Scientist: How does a binder grip a surface where arginines and glutamines, which want polar partners, sit beside greasy methionine and leucine side chains? That is the problem at this site on a DUF4123 domain-containing protein from Rhodanobacteraceae.

The target sequence is: MPPLMAPAPLAGSDIYERILTAPGGLVVLEDTDSEPLIEQFRTISRHNGQSVYLWEPEKGMGNLREAHAAIPGSQRLGNALRYIQQSIHFGIYLISPFPLPLSAMDSALLRQLARAPSGHVRRIVLLNAAPALISSFDDIAVRLSGLAPATQRPRLRDGRWLL

The starting design, a 78-residue minibinder, is: GISMKEFIIRSYELNKDILKEISSEELKEFMRDSLEQAYESNPSEEALEEMLELIEFFEEKGLEELAEAAREVYEKYR

This is the structural model for those sequences.
Amino acid sequence: MPPLMAPAPLAGSDIYERILTAPGGLVVLEDTDSEPLIEQFRTISRHNGQSVYLWEPEKGMGNLREAHAAIPGSQRLGNALRYIQQSIHFGIYLISPFPLPLSAMDSALLRQLARAPSGHVRRIVLLNAAPALISSFDDIAVRLSGLAPATQRPRLRDGRWLL
Amino acid sequence: GISMKEFIIRSYELNKDILKEISSEELKEFMRDSLEQAYESNPSEEALEEMLELIEFFEEKGLEELAEAAREVYEKYR
């Protein structure tokens, strides 16, 4: 019996493209190791000039390409979301996991940002969010996996599956 | 870039519809989170003066809960 191949991790460049082409402004990205992905996005950002921001609890929000200090006042998610709302800088905003619960204000703002736009790319990406958070945005978020589809089992030469 | 006062005023203007629908406690939390985080990231006498200006701004608009929360933050750091 041939083994069933487990899904393989997607390359960061493939995940990047899937985020950019997602049919919505809020993306939930699952099944990925955040630290290697962030480093791959840093490299991609430096190469192609597209801005990628990272928000982390207590550290705040910063541009991955430039390795500068976090935006002042952005250590709490609510302020980071308001910075995104006020920004003229389009790009990908990676949101590291954060403590629950999400305030009513922040939830409403995130929904508003998820419905935004238009021809210019802005994507808010929730990295490995808690299941409760994912469920609360099921109606609006685009869900992406960091894993490639599983490979199919080999067929017999006549097209039938092995038993 | 943008001053603390400008950031807070723009946050209020952009989110009026949300702010009208949340509780009194959540309004105070909005102001506390906005001001405390901004001040603690870049403390200065100018930032304290901007808090006083924000209190007057909210009082002039009849936004007493926001003004009260801003006063509480000002007293915390003055």
């Amino acid at each position: 019996m041939p083994p069933l191949m487990a899904p393989a991790p997607l390359a960061g460049s493939d995940i990047y493209e899937r985020i950019l082409t997602a049919p919505g402004g809020l993306v939930v990205l699952e099944d990925t190791d955040s630290e290697p992905l962030i480093e791959q996005f840093r490299t991609i950002s430096r190469h192609n000039g597209q801005s990628v921001y990272l928000w982390e609890p207590e550290k705040g929000m910063g541009n991955l390409r430039e390795a500068h200090a976090a935006i002042p006042g952005s250590q709490r998610l609510g302020n980071a979301l308001r910075y995104i709302q006020q920004s003229i800088h389009f790009g990908i905003y990676l949101i590291s996991p954060f403590p629950l619960p999400l305030s009513a204000m922040d939830s409403a703002l995130l929904r508003q940002l998820a419905r935004a736009p238009s021809g210019h790319v802005r994507r808010i990406v929730l990295l490995n969010a808690a299941p409760a958070l994912i469920s609360s945005f099921d109606d609006i978020a685009v869900r992406l996996s960091g894993l490639a589809p599983a490979t199919q089992r080999p067929r017999l030469r006549d097209g039938r599956w092995l038993l | 870039g943008i001053s603390m006062k400008e950031f807070i005023i723009r946050s209020y203007e952009l989110n009026k519809d949300i702010l009208k629908e949340i509780s009194s406690e959540e309004l105070k939390e909005f102001m506390r989170d906005s001001l405390e985080q901004a001040y603690e990231s870049n403390p200065s006498e100018e930032a304290l003066e901007e808090m006083l200006e924000l209190i007057e701004f909210f009082e002039e608009k009849g936004l007493e809960e926001l003004a009260e929360a801003a006063r509480e933050v000002y007293e915390k750091y003055r």

Colleague: Nothing here comes from an assay; all structures and effects on binding are computed predictions. The binder's first helix lays Phe7 against the target's Arg82, Tyr83 and Gln86, while its Ser11 and Asn15 hydrogen-bond to target Gln86 and Gln85. Binder Ile18, Leu19 and Phe30 gather around target Met105, and the second helix runs past the target loop from Pro72 to Arg76. This design is our first reference, the best so far against which each mutation is judged.

Scientist: What happens with alanine in place of the binder's Ile2 and methionine in place of Ser41?

Colleague: That design ranks worse, with no reliable binding pose. Ile2, in a loop, only grazes target Gln86, whereas Ser41 on the second helix rests against target Pro72 and hydrogen-bonds to the Gly73 backbone. Losing that hydroxyl may matter, but the two mutations cannot be separated.

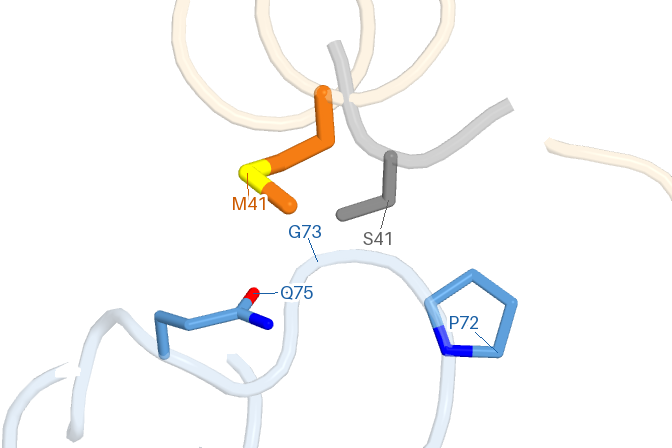
Methionine in place of Ser41 near target Pro72, Gly73 and Gln75, with the old side chain gray, the new one orange and target residues blue. Only one of the repeated predictions is pictured each time, with dashes for its possible hydrogen bonds; the text goes by what most predictions agree on, which may be fewer bonds.

Scientist: And isoleucine in place of Ser11, with methionine in place of Ala38?

Colleague: It ranks far worse, and its placement is uncertain. Isoleucine cannot make serine's side-chain hydrogen bond to target Gln86, and methionine adds bulk where Ala38, on the second helix, just brushes target Gly73. Either could be responsible.

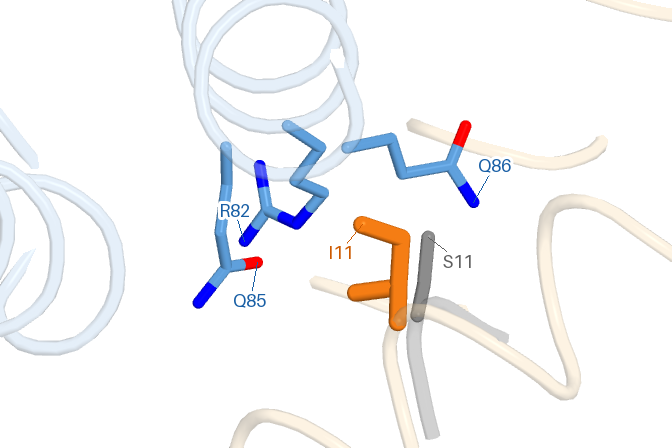
Isoleucine in place of Ser11, beside target Arg82, Gln85 and Gln86.

Scientist: What about leucine in place of Ile2 and lysine in place of Ser11?

Colleague: The pair is predicted to be severely damaging, and no convincing complex emerges. Leucine is a mild change at the interface's edge, so I suspect the lysine, which replaces Gln86's small partner with a long, positive chain near target Arg82.

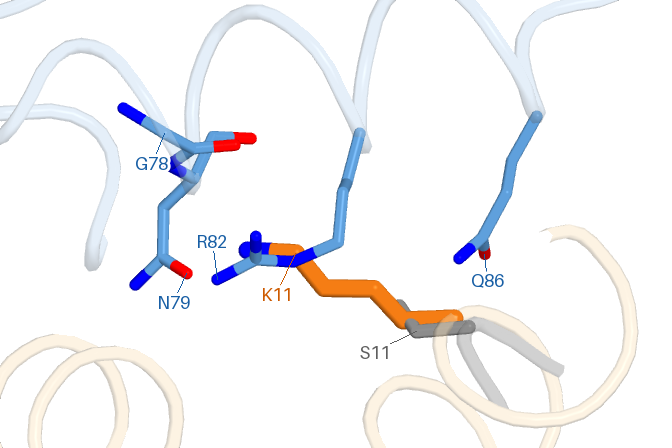
Lysine in place of Ser11, laid onto the reference pose near target Asn79, Arg82 and Gln86.

Scientist: How does phenylalanine in place of Ile2 fare alone?

Colleague: It is predicted to be tolerated, ranking about the same. The ring lies against target Tyr83, replacing a glancing touch on Gln86. That contact brings no evident benefit, and the reference keeps Ile2.

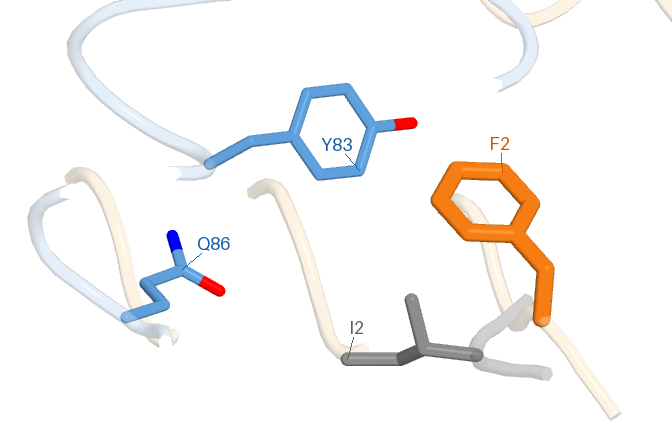
Phenylalanine in place of Ile2, with target Tyr83 and Gln86.

Scientist: Take aspartate in place of Gln37 together with leucine in place of Ala38.

Colleague: This design ranks far better and becomes the reference. Gln37 hydrogen-bonds to target Asn79 and the Arg76 backbone; aspartate instead forms a salt bridge with Arg76. Leucine reaches target Asn79 and Tyr83, beyond alanine's range. Elsewhere, binder Ser11 gains a hydrogen bond to Arg82, Ser34 gains one to Asn79, and Ile22 meets target Ala104. Charge pairing and fuller packing could both help, though neither mutation can take the credit alone.

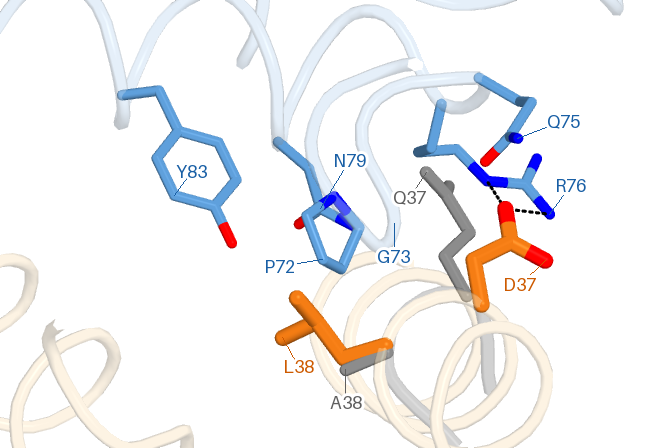
Aspartate in place of Gln37 and leucine in place of Ala38, with target Arg76, Asn79 and Tyr83.

Scientist: On that background, what comes of glutamine in place of Asn15 and asparagine in place of Leu19?

Colleague: It ranks far lower and has no dependable pose. Both positions are on the first helix. The longer amide may misalign the hydrogen bond to target Gln85, while polar asparagine probably suits target Met105 less well than leucine does.

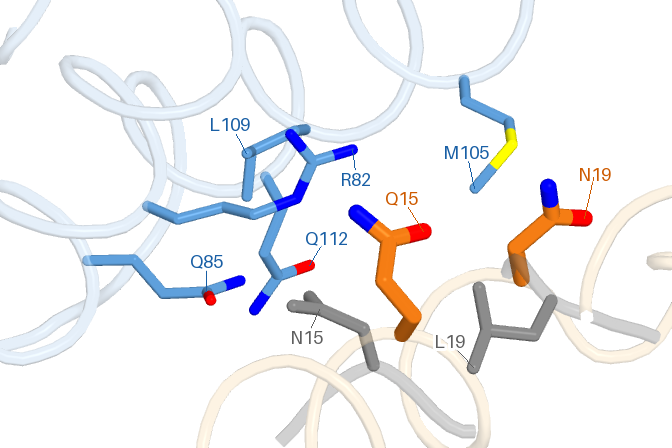
Glutamine in place of Asn15 and asparagine in place of Leu19, near target Gln85, Met105 and Gln112.

Scientist: And simply isoleucine in place of Asn15?

Colleague: That ranks worse. The hydrogen bond to target Gln85 gives way to faint contacts with Arg82, Gln85, Met105, Leu109 and Gln112. Binder Leu14 now leans on target Gln86, but Ser11 loses its bond there. Loose hydrophobic contact seems a poor exchange for directed hydrogen bonds.

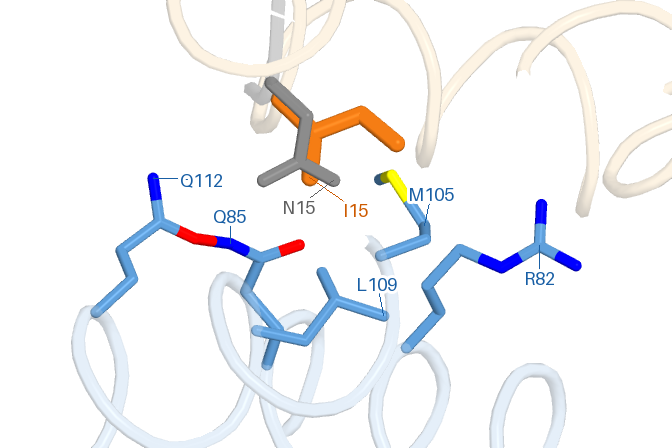
Isoleucine in place of Asn15, among target Arg82, Gln85, Met105, Leu109 and Gln112.

Scientist: What does glutamate in place of Ser11 do?

Colleague: It is predicted to be very damaging, leaving the binding arrangement unresolved. In the reference, serine hydrogen-bonds to target Arg82 and Gln86. Glutamate could in principle pair with the arginine, so the result suggests that fit matters more here than opposite charge.

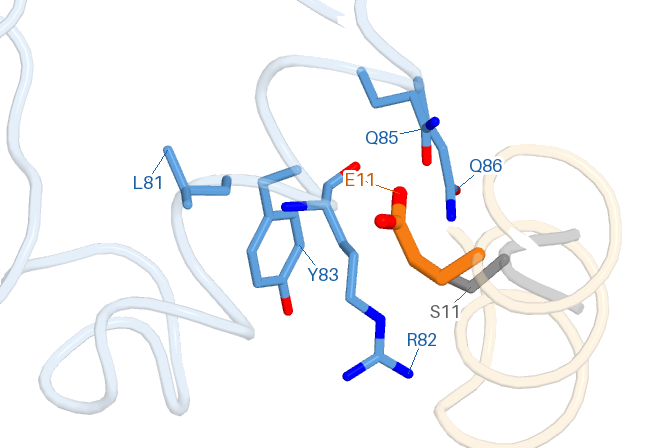
Glutamate in place of Ser11, laid onto the reference pose beside target Arg82, Gln85 and Gln86.

Scientist: How about valine in place of Leu38?

Colleague: The design ranks lower. Leucine's packing against target Asn79 and Tyr83 shrinks to light contact with Pro72, Gly73 and Asn79. Binder Ser11 and Ser34 lose their bonds to Arg82 and Asn79 respectively, and Ile22 leaves target Ala104. Leucine's reach apparently helps seat the wider interface.

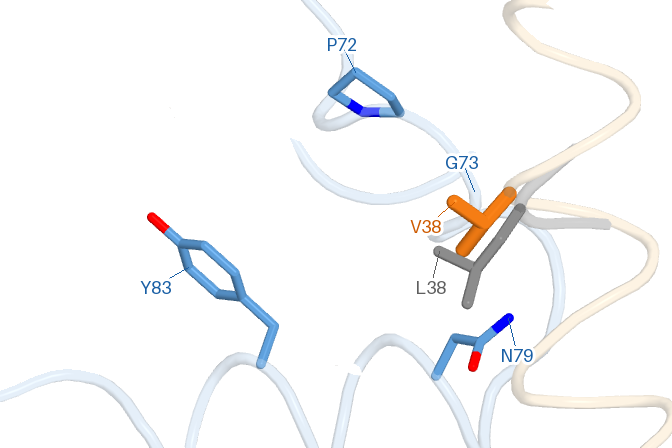
Valine in place of Leu38, with target Pro72, Gly73, Asn79 and Tyr83.

Scientist: And methionine in place of Phe7?

Colleague: It ranks far worse, and the binder cannot be placed with confidence. Phenylalanine spreads across target Arg82, Tyr83 and Gln86. Methionine is also hydrophobic, but its flexible chain presumably cannot replace that broad, flat face.

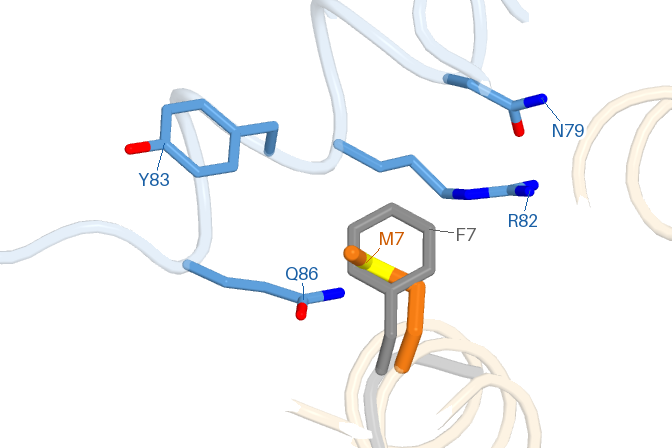
Methionine in place of Phe7, near target Asn79, Arg82, Tyr83 and Gln86.

Scientist: What follows from leucine in place of Ser11?

Colleague: That mutation is predicted to be strongly damaging, with no trustworthy pose. It removes the hydroxyl serving target Arg82 and Gln86 and adds bulk. Taken with glutamate, it points to a tight, polar spot.

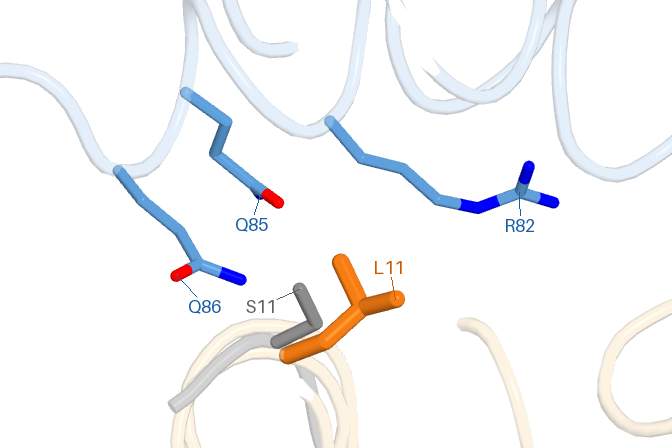
Leucine in place of Ser11, beside target Arg82, Gln85 and Gln86.

Scientist: Consider threonine in place of Ser11, plus phenylalanine in place of Leu38.

Colleague: Together they rank worse. Threonine keeps a hydroxyl and the bond to target Gln86, but rests against Arg82 without bonding to it. Phenylalanine sits on target Pro72 and Gly73 instead of Asn79 and Tyr83. Binder Glu36 gains a salt bridge to Arg76, Asp33 a backbone hydrogen bond to Asn79, and Leu14 a contact with Gln86, yet Ile22 loses target Ala104 and Met105. New contacts evidently need not repay lost ones, though each mutation's share is unclear.

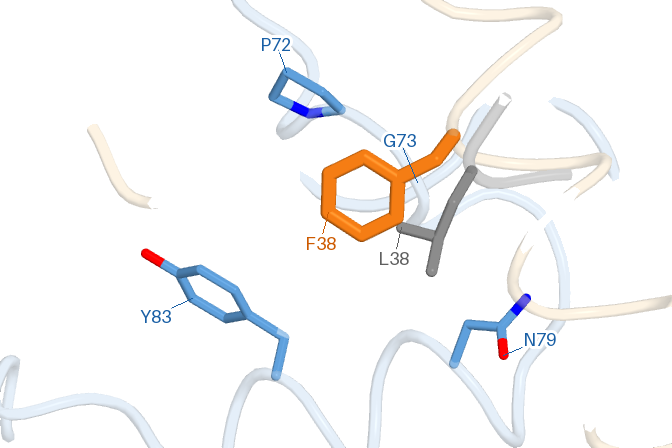
Phenylalanine in place of Leu38, with target Pro72, Gly73, Asn79 and Tyr83.

Scientist: What of isoleucine in place of both Phe7 and Leu19?

Colleague: The design ranks far lower and finds no clear seat on the target. Losing the ring over target Tyr83 could suffice, as with methionine, although isoleucine's branching near the backbone might also disturb the packing against target Met105.

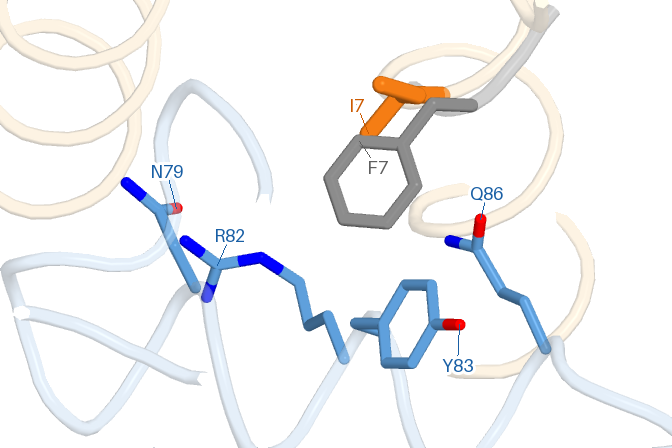
Isoleucine in place of Phe7, near target Asn79, Arg82, Tyr83 and Gln86.

Scientist: And glutamine in place of Met31?

Colleague: This is predicted to be highly advantageous, and it becomes the reference. Neither side chain at this second-helix position holds a steady contact with the target. Binder Phe30, next door, gains packing against target Gly78 and Leu109, and Asn15 gains a hydrogen bond to target Gln112. Meanwhile Ser11's bond to Arg82 and Asp37's salt bridge to Arg76 disappear. The helices may settle differently, but direct contacts do not explain the gain.

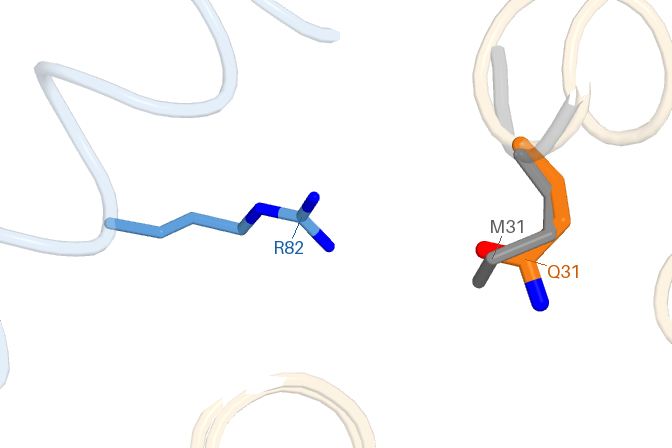
Glutamine in place of Met31, with target Arg82.

Scientist: What happens with proline in place of Phe30 and methionine in place of Leu38?

Colleague: It ranks far worse, without a credible pose. Phe30 covers target Gly78, Arg82, Met105 and Leu109; proline removes that ring and may distort the helix, since it lacks a backbone amide hydrogen. Methionine could also upset Leu38's packing, which in this reference is against target Gly73 and Asn79.

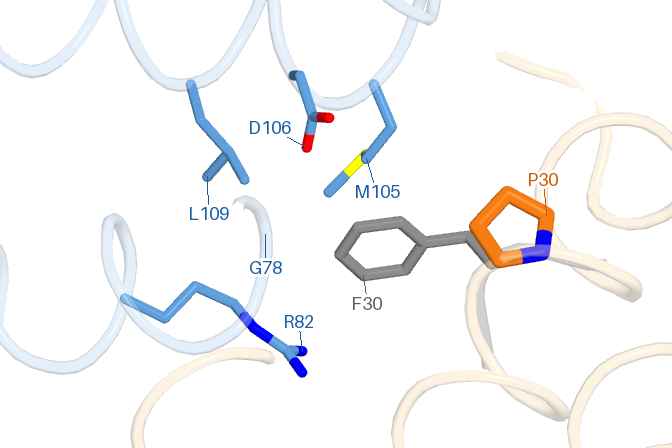
Proline in place of Phe30, laid onto the reference pose near target Gly78, Arg82, Met105 and Leu109.

Scientist: Which design ranks highest overall?

Colleague: The one carrying glutamine in place of Met31, aspartate in place of Gln37 and leucine in place of Ala38. It ranks far better than the start, and its interface is confidently predicted.

Its sequence is: GISMKEFIIRSYELNKDILKEISSEELKEFQRDSLEDLYESNPSEEALEEMLELIEFFEEKGLEELAEAAREVYEKYR

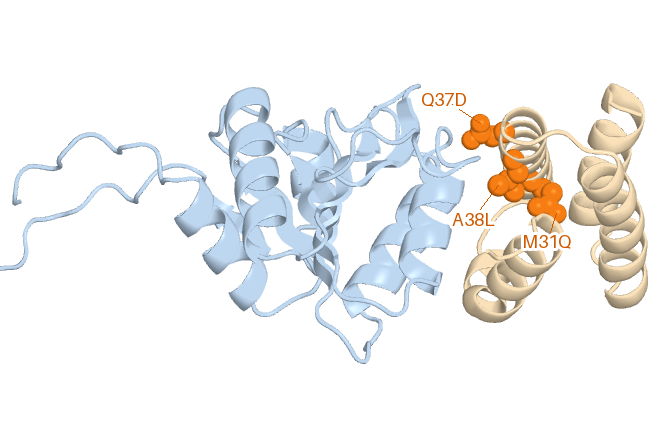
The final complex, with the target pale blue, the binder pale orange and side chains that differ from the start as orange spheres.

Scientist: So what does this target want from a binder?

Colleague: On the binder's first helix, the predictions favor an aromatic Phe7 over target Arg82 and Tyr83, a small hydroxyl at Ser11 for Gln86, and a short amide at Asn15 for Gln85 and Gln112. Hydrophobic Ile18, Leu19, Ile22 and Phe30 cover the patch around target Met105, though none is changed in isolation.

On the second helix, they favor Asp33 and Asp37 beside target Arg76, Ser34 bonding to Asn79 and Arg82, Leu38 reaching Asn79, and Ser41 bonding to the Gly73 backbone. Glutamine is preferred to methionine at binder position 31, so residues outside the contact surface deserve attention too.

They argue against bulky or charged side chains at binder position 11, losing the ring at 7, a hydrophobic replacement at 15, shortening the leucine at 38 and, less certainly, proline at 30.